The target is a DUF1330 domain-containing protein from Pseudomonadota.

Target sequence: MAAFFIVTTTVKDSEAYQTYVQSVGPTLVAFGGKALLRGKAVAALAGTMTHQMVGIIEFPDIDELNAWHASEAYQVLIPLRSRAADMTITSYVVPA

Starting nanobody, numbered sequentially along the chain: DVQLVESGGGLVNPGGSLRLSCAASGRTFSTRVMGWFRQAPGKEREFVVAITRYGRTEDAVSLEGRFTISRDNAKNTVYLQINSLRPEDTAVYYCASRSSAYPDPYRDPDGWDYWGQGTLVTVSS

Backbone model:
């Protein structure tokens, strides 16, 4: 059953953010992750807009997504992530 | 309920090798992430290595690849091969199990549900 996460982002440090993006990419690929979409916010059509950027990353299933998040390869990047940006990352499964 | 029983610990010379085994009980072994931690006297429990249900392995960077985990789902058994043993590897080694649904970091002991009683490895100095 396919899974994905949605990340919304407000950049705090552009240089650190570029480094984070370059570093996180290989960690996603290692677990079968791939980008579906990237975007910038235009307007809040309903509800509250929290961040200006959005990304959607798909994985083969929730087990691979959770293994990516739990991995040492990703976890060592979290201090850099926190310096670089404010992010909300939420995982989802595609319903049967 | 899952029970984990480690075996294979003992006294070894520096530079030697040792293979630890962890026998698991329970019907869900094949769906779990399995791992090894160790605890030297007076120190906190330290992550060594994990293996996912699909066989992907993750090890602690500081251990320089000297620790290799494998699993045999037919026997409900996890193995830890320890090579090039050093005196600082002396510790009680614990087998651990966690749900593959947990996103928590592998290095965090609080992310692991079930623990064995441990097996002592002593590397002579």
């Amino acid at each position: 059953m396919a899974a994905f996460f949605i990340v919304t982002t407000t950049v705090k440090d552009s240089e650190a953010y570029q480094t984070y993006v370059q570093s996180v990419g290989p960690t996603l690929v290692a677990f079968g992750g791939k980008a579906l979409l990237r975007g910038k916010a235009v307007a809040a059509l309903a509800g509250t807009m929290t961040h200006q950027m959005v990304g959607i990353i798909e994985f083969p299933d929730i087990d691979e997504l959770n293994a990516w998040h739990a991995s040492e390869a990703y976890q060592v990047l979290i201090p850099l992530r926190s310096r670089a940006a404010d992010m909300t990352i939420t995982s989802y499964v595609v319903p049967a | 309920d899952v029970q984990l029983v480690e075996s294979g610990g003992g006294l070894v010379n520096p530079g030697g090798s040792l293979r630890l085994s962890c026998a698991a009980s329970g019907r869900t072994f094949s769906t779990r992430v399995m791992g090894w931690f160790r605890q030297a006297p007076g120190k906190e429990r330290e992550f060594v290595v994990a293996i996912t249900r699909y066989g992907r392995t993750e090890d602690a960077v500081s251990l320089e690849g000297r620790f290799t985990i494998s699993r045999d789902n037919a026997k409900n058994t996890v193995y830890l091969q320890i090579n090039s043993l050093r005196p600082e590897d002396t510790a009680v080694y614990y087998c651990a199990s966690r749900s593959s649904a947990y996103p928590d970091p592998y290095r965090d002991p609080d992310g692991w549900d079930y623990w064995g009683q441990g097996t002592l490895v002593t590397v002579s100095s």

All structures here, and every rise or fall in binding, come from computation and have not been checked by experiment.

The first mutant carries R107->K in the nanobody's CDR3, where the arginine packs against the target's E72 and forms a salt bridge with it. This swap is predicted to diminish binding, and the complex cannot be modelled reliably. Lysine keeps the charge, so arginine's longer reach and broad guanidinium group may be what matters.

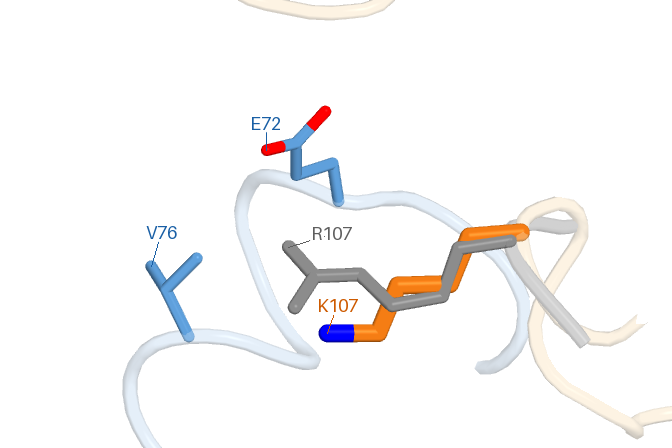
R107->K beside target E72 and V76, with the old side chain in gray, the new one in orange and target residues in blue. These views use one predicted model apiece and draw its polar contacts as dashes; some don't hold up in repeat predictions, and the text doesn't count them.

P103->Q replaces a CDR3 proline that rests on target N66 and hydrogen bonds through its backbone to target H69. The mutant comes out behind in the prediction, with its placement uncertain. Proline restricts the backbone, and glutamine may leave the loop too loose to present that bond.

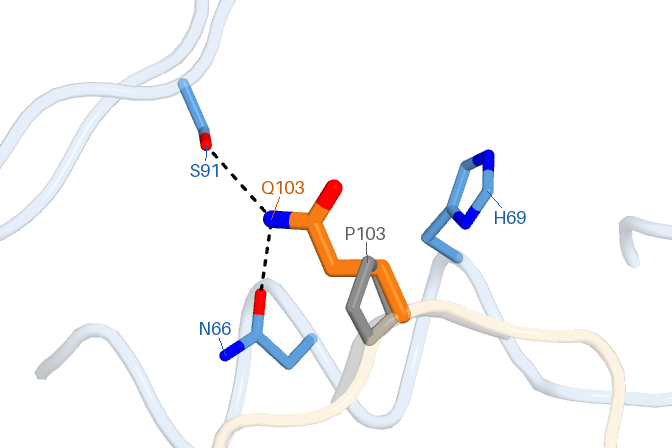
P103->Q with target N66, H69 and S91.

Next, T52->S in CDR2 is paired with Y106->V in CDR3. T52 only grazes target A67, while Y106 packs on target A70 and S71 and shares a backbone-to-backbone hydrogen bond with A70. The pair is expected to make a weaker binder, and no dependable pose emerges. Losing the large ring is a plausible cause, though the swaps cannot be separated.

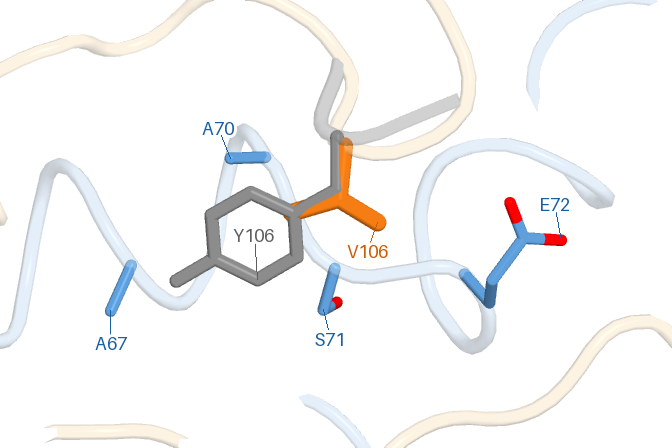
Y106->V with target A67, A70, S71 and E72.

R53->G removes a CDR2 side chain that forms a salt bridge with target D63. The prediction puts this mutant behind, without settling how it docks. Glycine has no side chain to offer D63, which probably costs the loop a polar anchor.

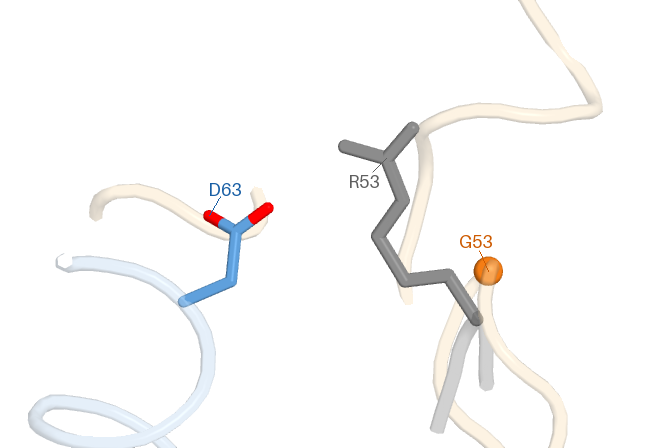
R53->G near target D63.

Another mutant combines R53->K, at that same salt bridge, with D59->T, at a CDR2 position in faint contact with target E72. Together they are predicted to boost binding. K53 keeps the bridge and also packs against D63, while T59 remains peripheral. A closer fit at D63 could help, as could removing a negative charge near E72. This mutant becomes the parent sequence, the design on which further swaps are made.

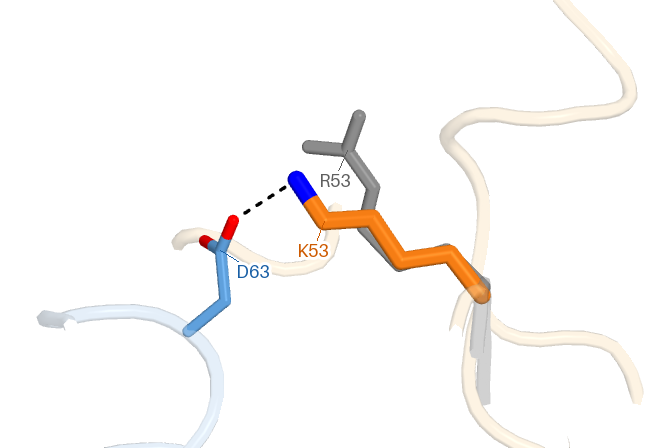
R53->K near target D63.

D104->V alters a CDR3 residue that just brushes target A70. A weaker binder is expected, and the docking is uncertain. So little contact does not explain the loss, though aspartate may help shape the loop.

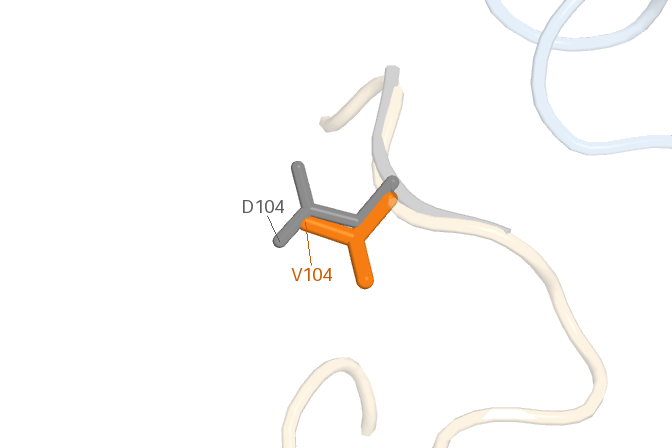
D104->V, with no target residue close enough to draw.

P105->L changes the neighboring proline, which lies against target Q75. The mutant comes out far behind in the prediction and has no trustworthy pose. Leucine is also nonpolar, so the missing property may be the rigidity of the proline ring.

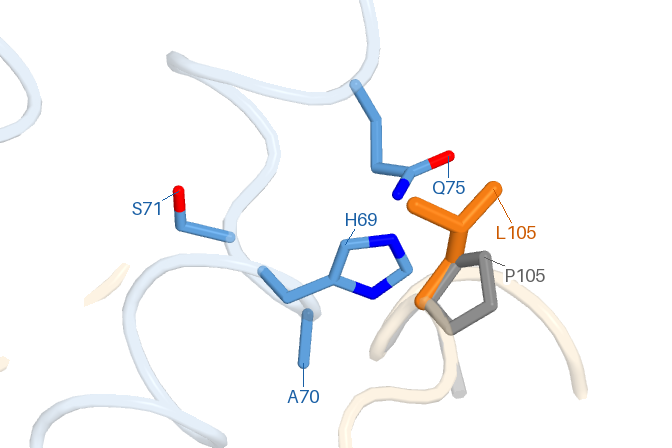
P105->L laid onto the parent's pose, with target H69, A70, S71 and Q75.

T59->S comes together with S100->G. T59 hardly meets target E72, whereas S100 in CDR3 packs on target D63 and hydrogen bonds to it. This mutant is expected to be a stronger binder. S59 stays at the margin, and G100 trades the D63 contacts for a backbone hydrogen bond to target N66. Glycine's flexibility may let the loop settle against that helix, although neither swap is tested alone. Both enter the parent sequence.

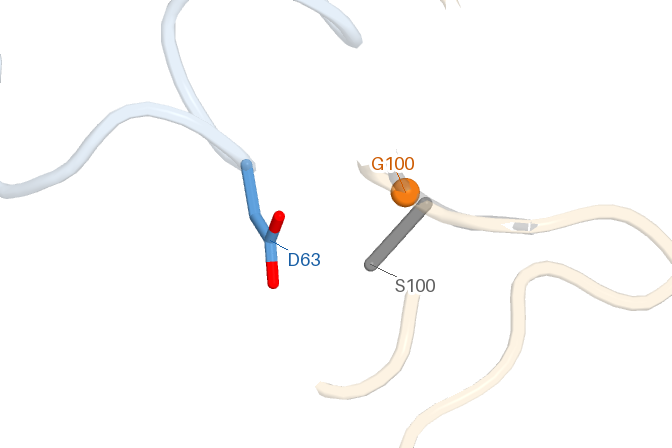
S100->G near target D63.

The next mutant has R56->Y in CDR2 and Y102->H in CDR3. R56 hydrogen bonds to the backbone of target A30, packs on target F31 and E64, and forms a salt bridge with E64. Y102 only skims target N66. The combination is predicted to diminish binding sharply, leaving the pose unresolved. Tyrosine cannot replace the salt bridge, making position 56 the likelier culprit.

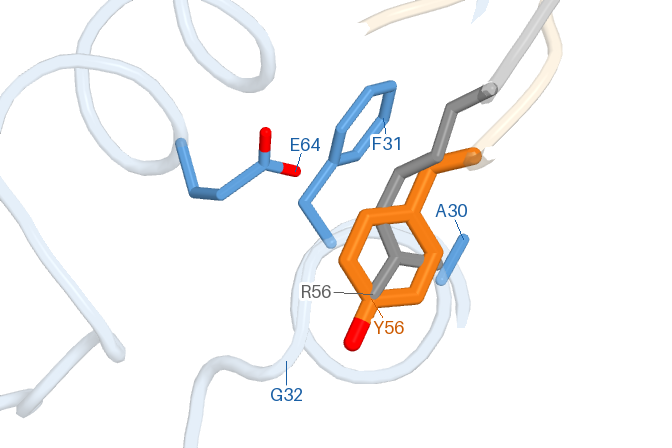
R56->Y with target A30, F31, G32 and E64.

E58->D shortens a CDR2 side chain that packs on target F31 and S71 and hydrogen bonds to the backbone of target E72 and A73. In the prediction, it comes out far ahead. D58 keeps both bonds and now packs on S71 and E72, while the nanobody's R56 gains packing against target A30. E72 and A73 begin a helix, where exposed backbone NH groups welcome a carboxylate, and the shorter aspartate probably caps it more snugly. D58 joins the parent sequence.

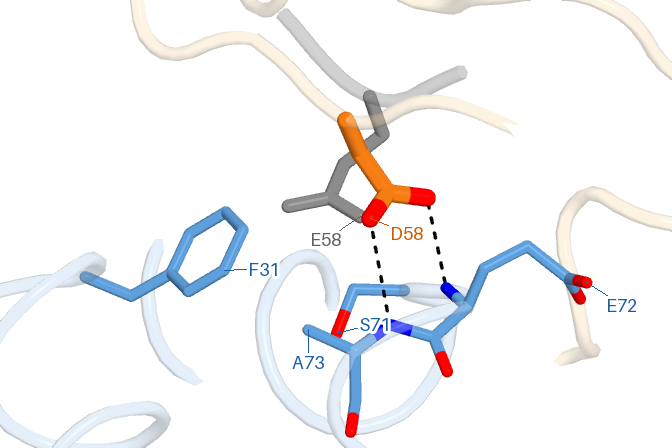
E58->D with target F31, S71, E72 and A73.

K53->Q takes the charge off the lysine that packs on target D63 and forms a salt bridge with it. Predicted binding is essentially unchanged. Q53 hydrogen bonds to D63 instead. Given the earlier glycine result, the position seems to need a polar group that reaches D63, with charge optional. The parent sequence keeps K53.

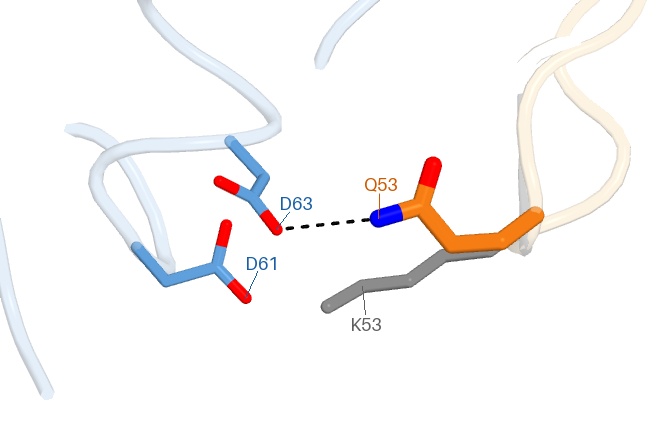
K53->Q with target D61 and D63.

Y106->I changes the tyrosine that now packs on target A67, A70 and S71 and bonds to the backbone of A70. The mutant is expected to be a much weaker binder. I106 retains the backbone bond and packs on A70, S71 and E72, but it loses A67, and the nanobody's D58 loses its bond to target A73. The flat ring may both cover the helix surface and help keep D58 seated.

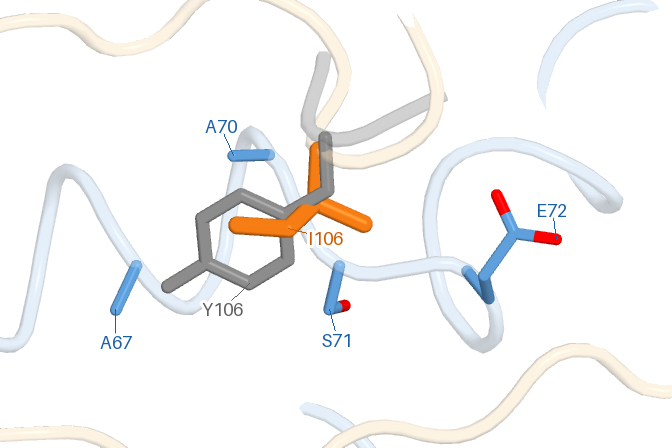
Y106->I with target A67, A70, S71 and E72.

Y106->L, at that same site, is combined with Y54->Q in CDR2, where the tyrosine hydrogen bonds to target D61 and packs on D61 and E64. The prediction places this mutant far behind. Q54 preserves the hydrogen bond but packs only on E64, and L106 keeps its backbone bond but packs only on A70. Either loss of aromatic surface could be responsible, and the result fits the other aliphatic swaps at 106.

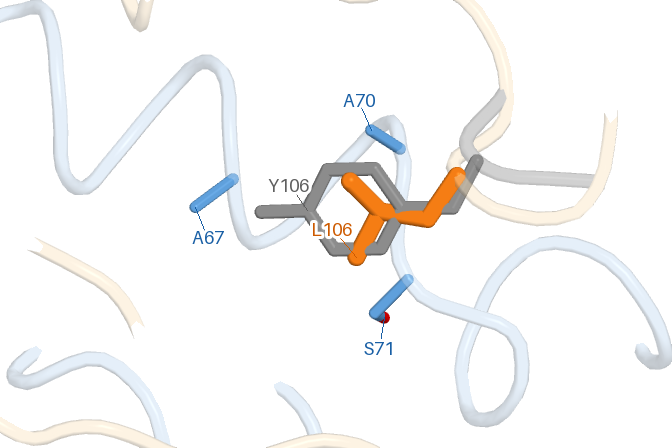
Y106->L with target A67, A70 and S71.

Y54->W and R107->N alter the nanobody's contacts with target D61 and E64 and its salt bridge to target E72. A steep drop in binding is predicted, and no reliable complex is found. Tryptophan lacks the hydroxyl suited to D61, and asparagine is short and neutral, so either may contribute.

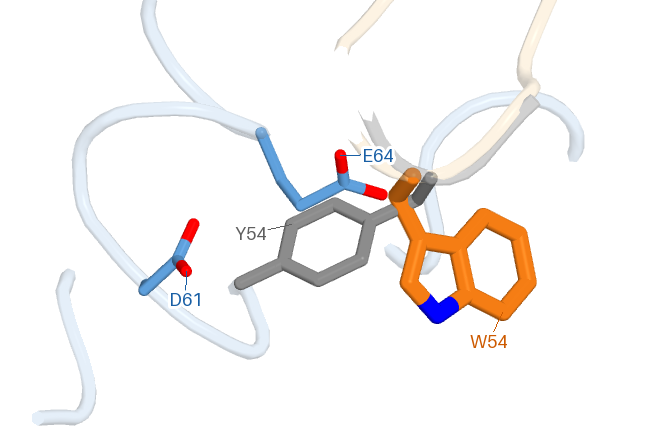
Y54->W laid onto the parent's pose, with target D61 and E64.

P103->Y and P105->M replace both CDR3 prolines. P103 packs on target N66 and H69 and bonds through its backbone to H69, while P105 rests on target Q75. This mutant is expected to bind far more weakly. Most contacts survive, with only the packing on H69 lost, so they explain little. As with the single proline swaps, a less rigid loop is a plausible cause.

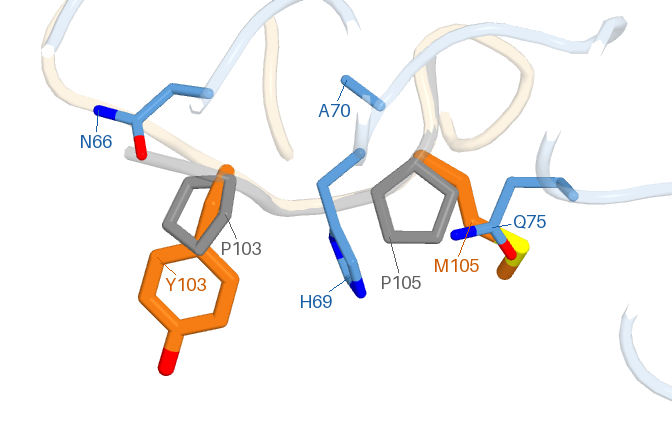
P103->Y and P105->M with target N66, H69, A70 and Q75.

D58->E restores glutamate where aspartate packs on target S71 and E72 and bonds to the backbone of E72 and A73. It is paired with D104->N, at the light contact with target A70. The mutant falls far behind in the prediction, with no clear docking. Undoing the earlier shortening at 58 could account for this, so the effect of N104 remains unknown.

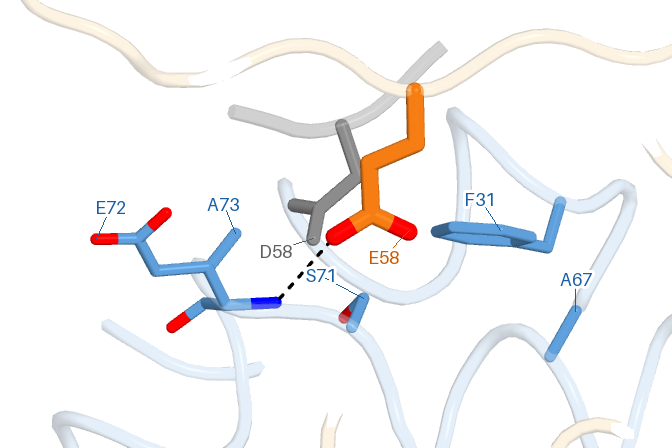
D58->E with target F31, A67, S71, E72 and A73.

D58->R and R107->Y change two nanobody residues that meet target E72, one at its backbone and the other through a salt bridge. They are predicted to diminish binding greatly, and the pose is uncertain. Arginine cannot accept hydrogen bonds from backbone NH groups and tyrosine has no positive charge, so both holds on E72 are probably lost.

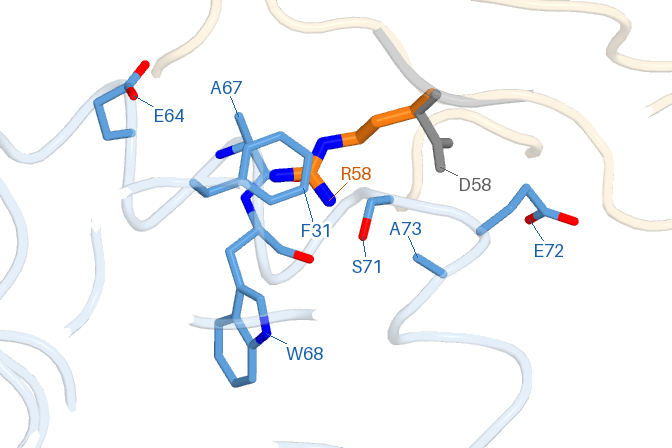
D58->R laid onto the parent's pose, with target F31, E64, A67, W68, S71, E72 and A73.

Y102->V shrinks the CDR3 residue that lightly touches target N66. The mutant comes out level in the prediction. V102 is just as marginal a contact, suggesting that this ring adds little to the interface. The parent sequence retains Y102.

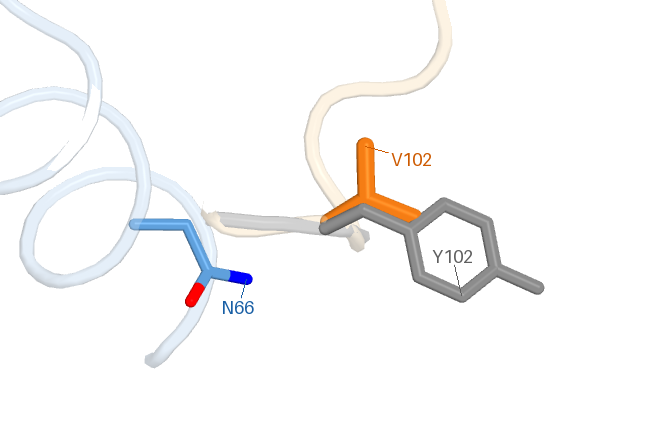
Y102->V near target N66.

The best design overall carries R53->K, E58->D, D59->S and S100->G. It is expected to be a much stronger binder than the starting nanobody, and its interface is modelled with confidence.

Final sequence: DVQLVESGGGLVNPGGSLRLSCAASGRTFSTRVMGWFRQAPGKEREFVVAITKYGRTDSAVSLEGRFTISRDNAKNTVYLQINSLRPEDTAVYYCASRSGAYPDPYRDPDGWDYWGQGTLVTVSS

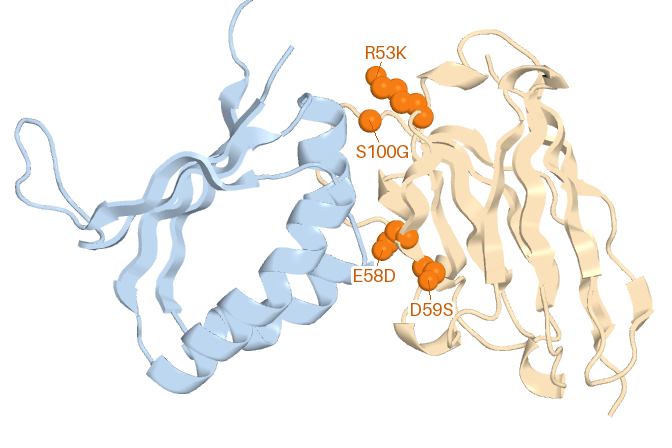
The whole final complex, with the target in pale blue, the nanobody in pale orange and side chains that differ from the start as orange spheres.

Against this target, the predictions favor a binder that meets the acidic, largely helical stretch from D61 to Q75 with well-placed polar groups. The clearest gain comes from a short carboxylate at nanobody position 58, facing the backbone of target E72 and A73. Target E72 also favors arginine at 107, with the framework's F47 packed against it. Target D63 is served by lysine or glutamine at 53. The best design also keeps tyrosine at 54 for target D61 and arginine at 56 for target A30, F31 and E64, though these were only changed in pairs.

In CDR3, the predictions favor prolines at 103 and 105, aspartate at 104 and tyrosine at 106, with backbone bonds to target N66, H69 and A70. Glycine at 100 and a small neutral residue at 59 accompany predicted gains, and position 102 tolerates valine. The swaps to avoid are those that lengthen the side chain at 58, remove the one at 53, replace either proline, put an aliphatic residue at 104 or 106, or exchange R107, even for lysine.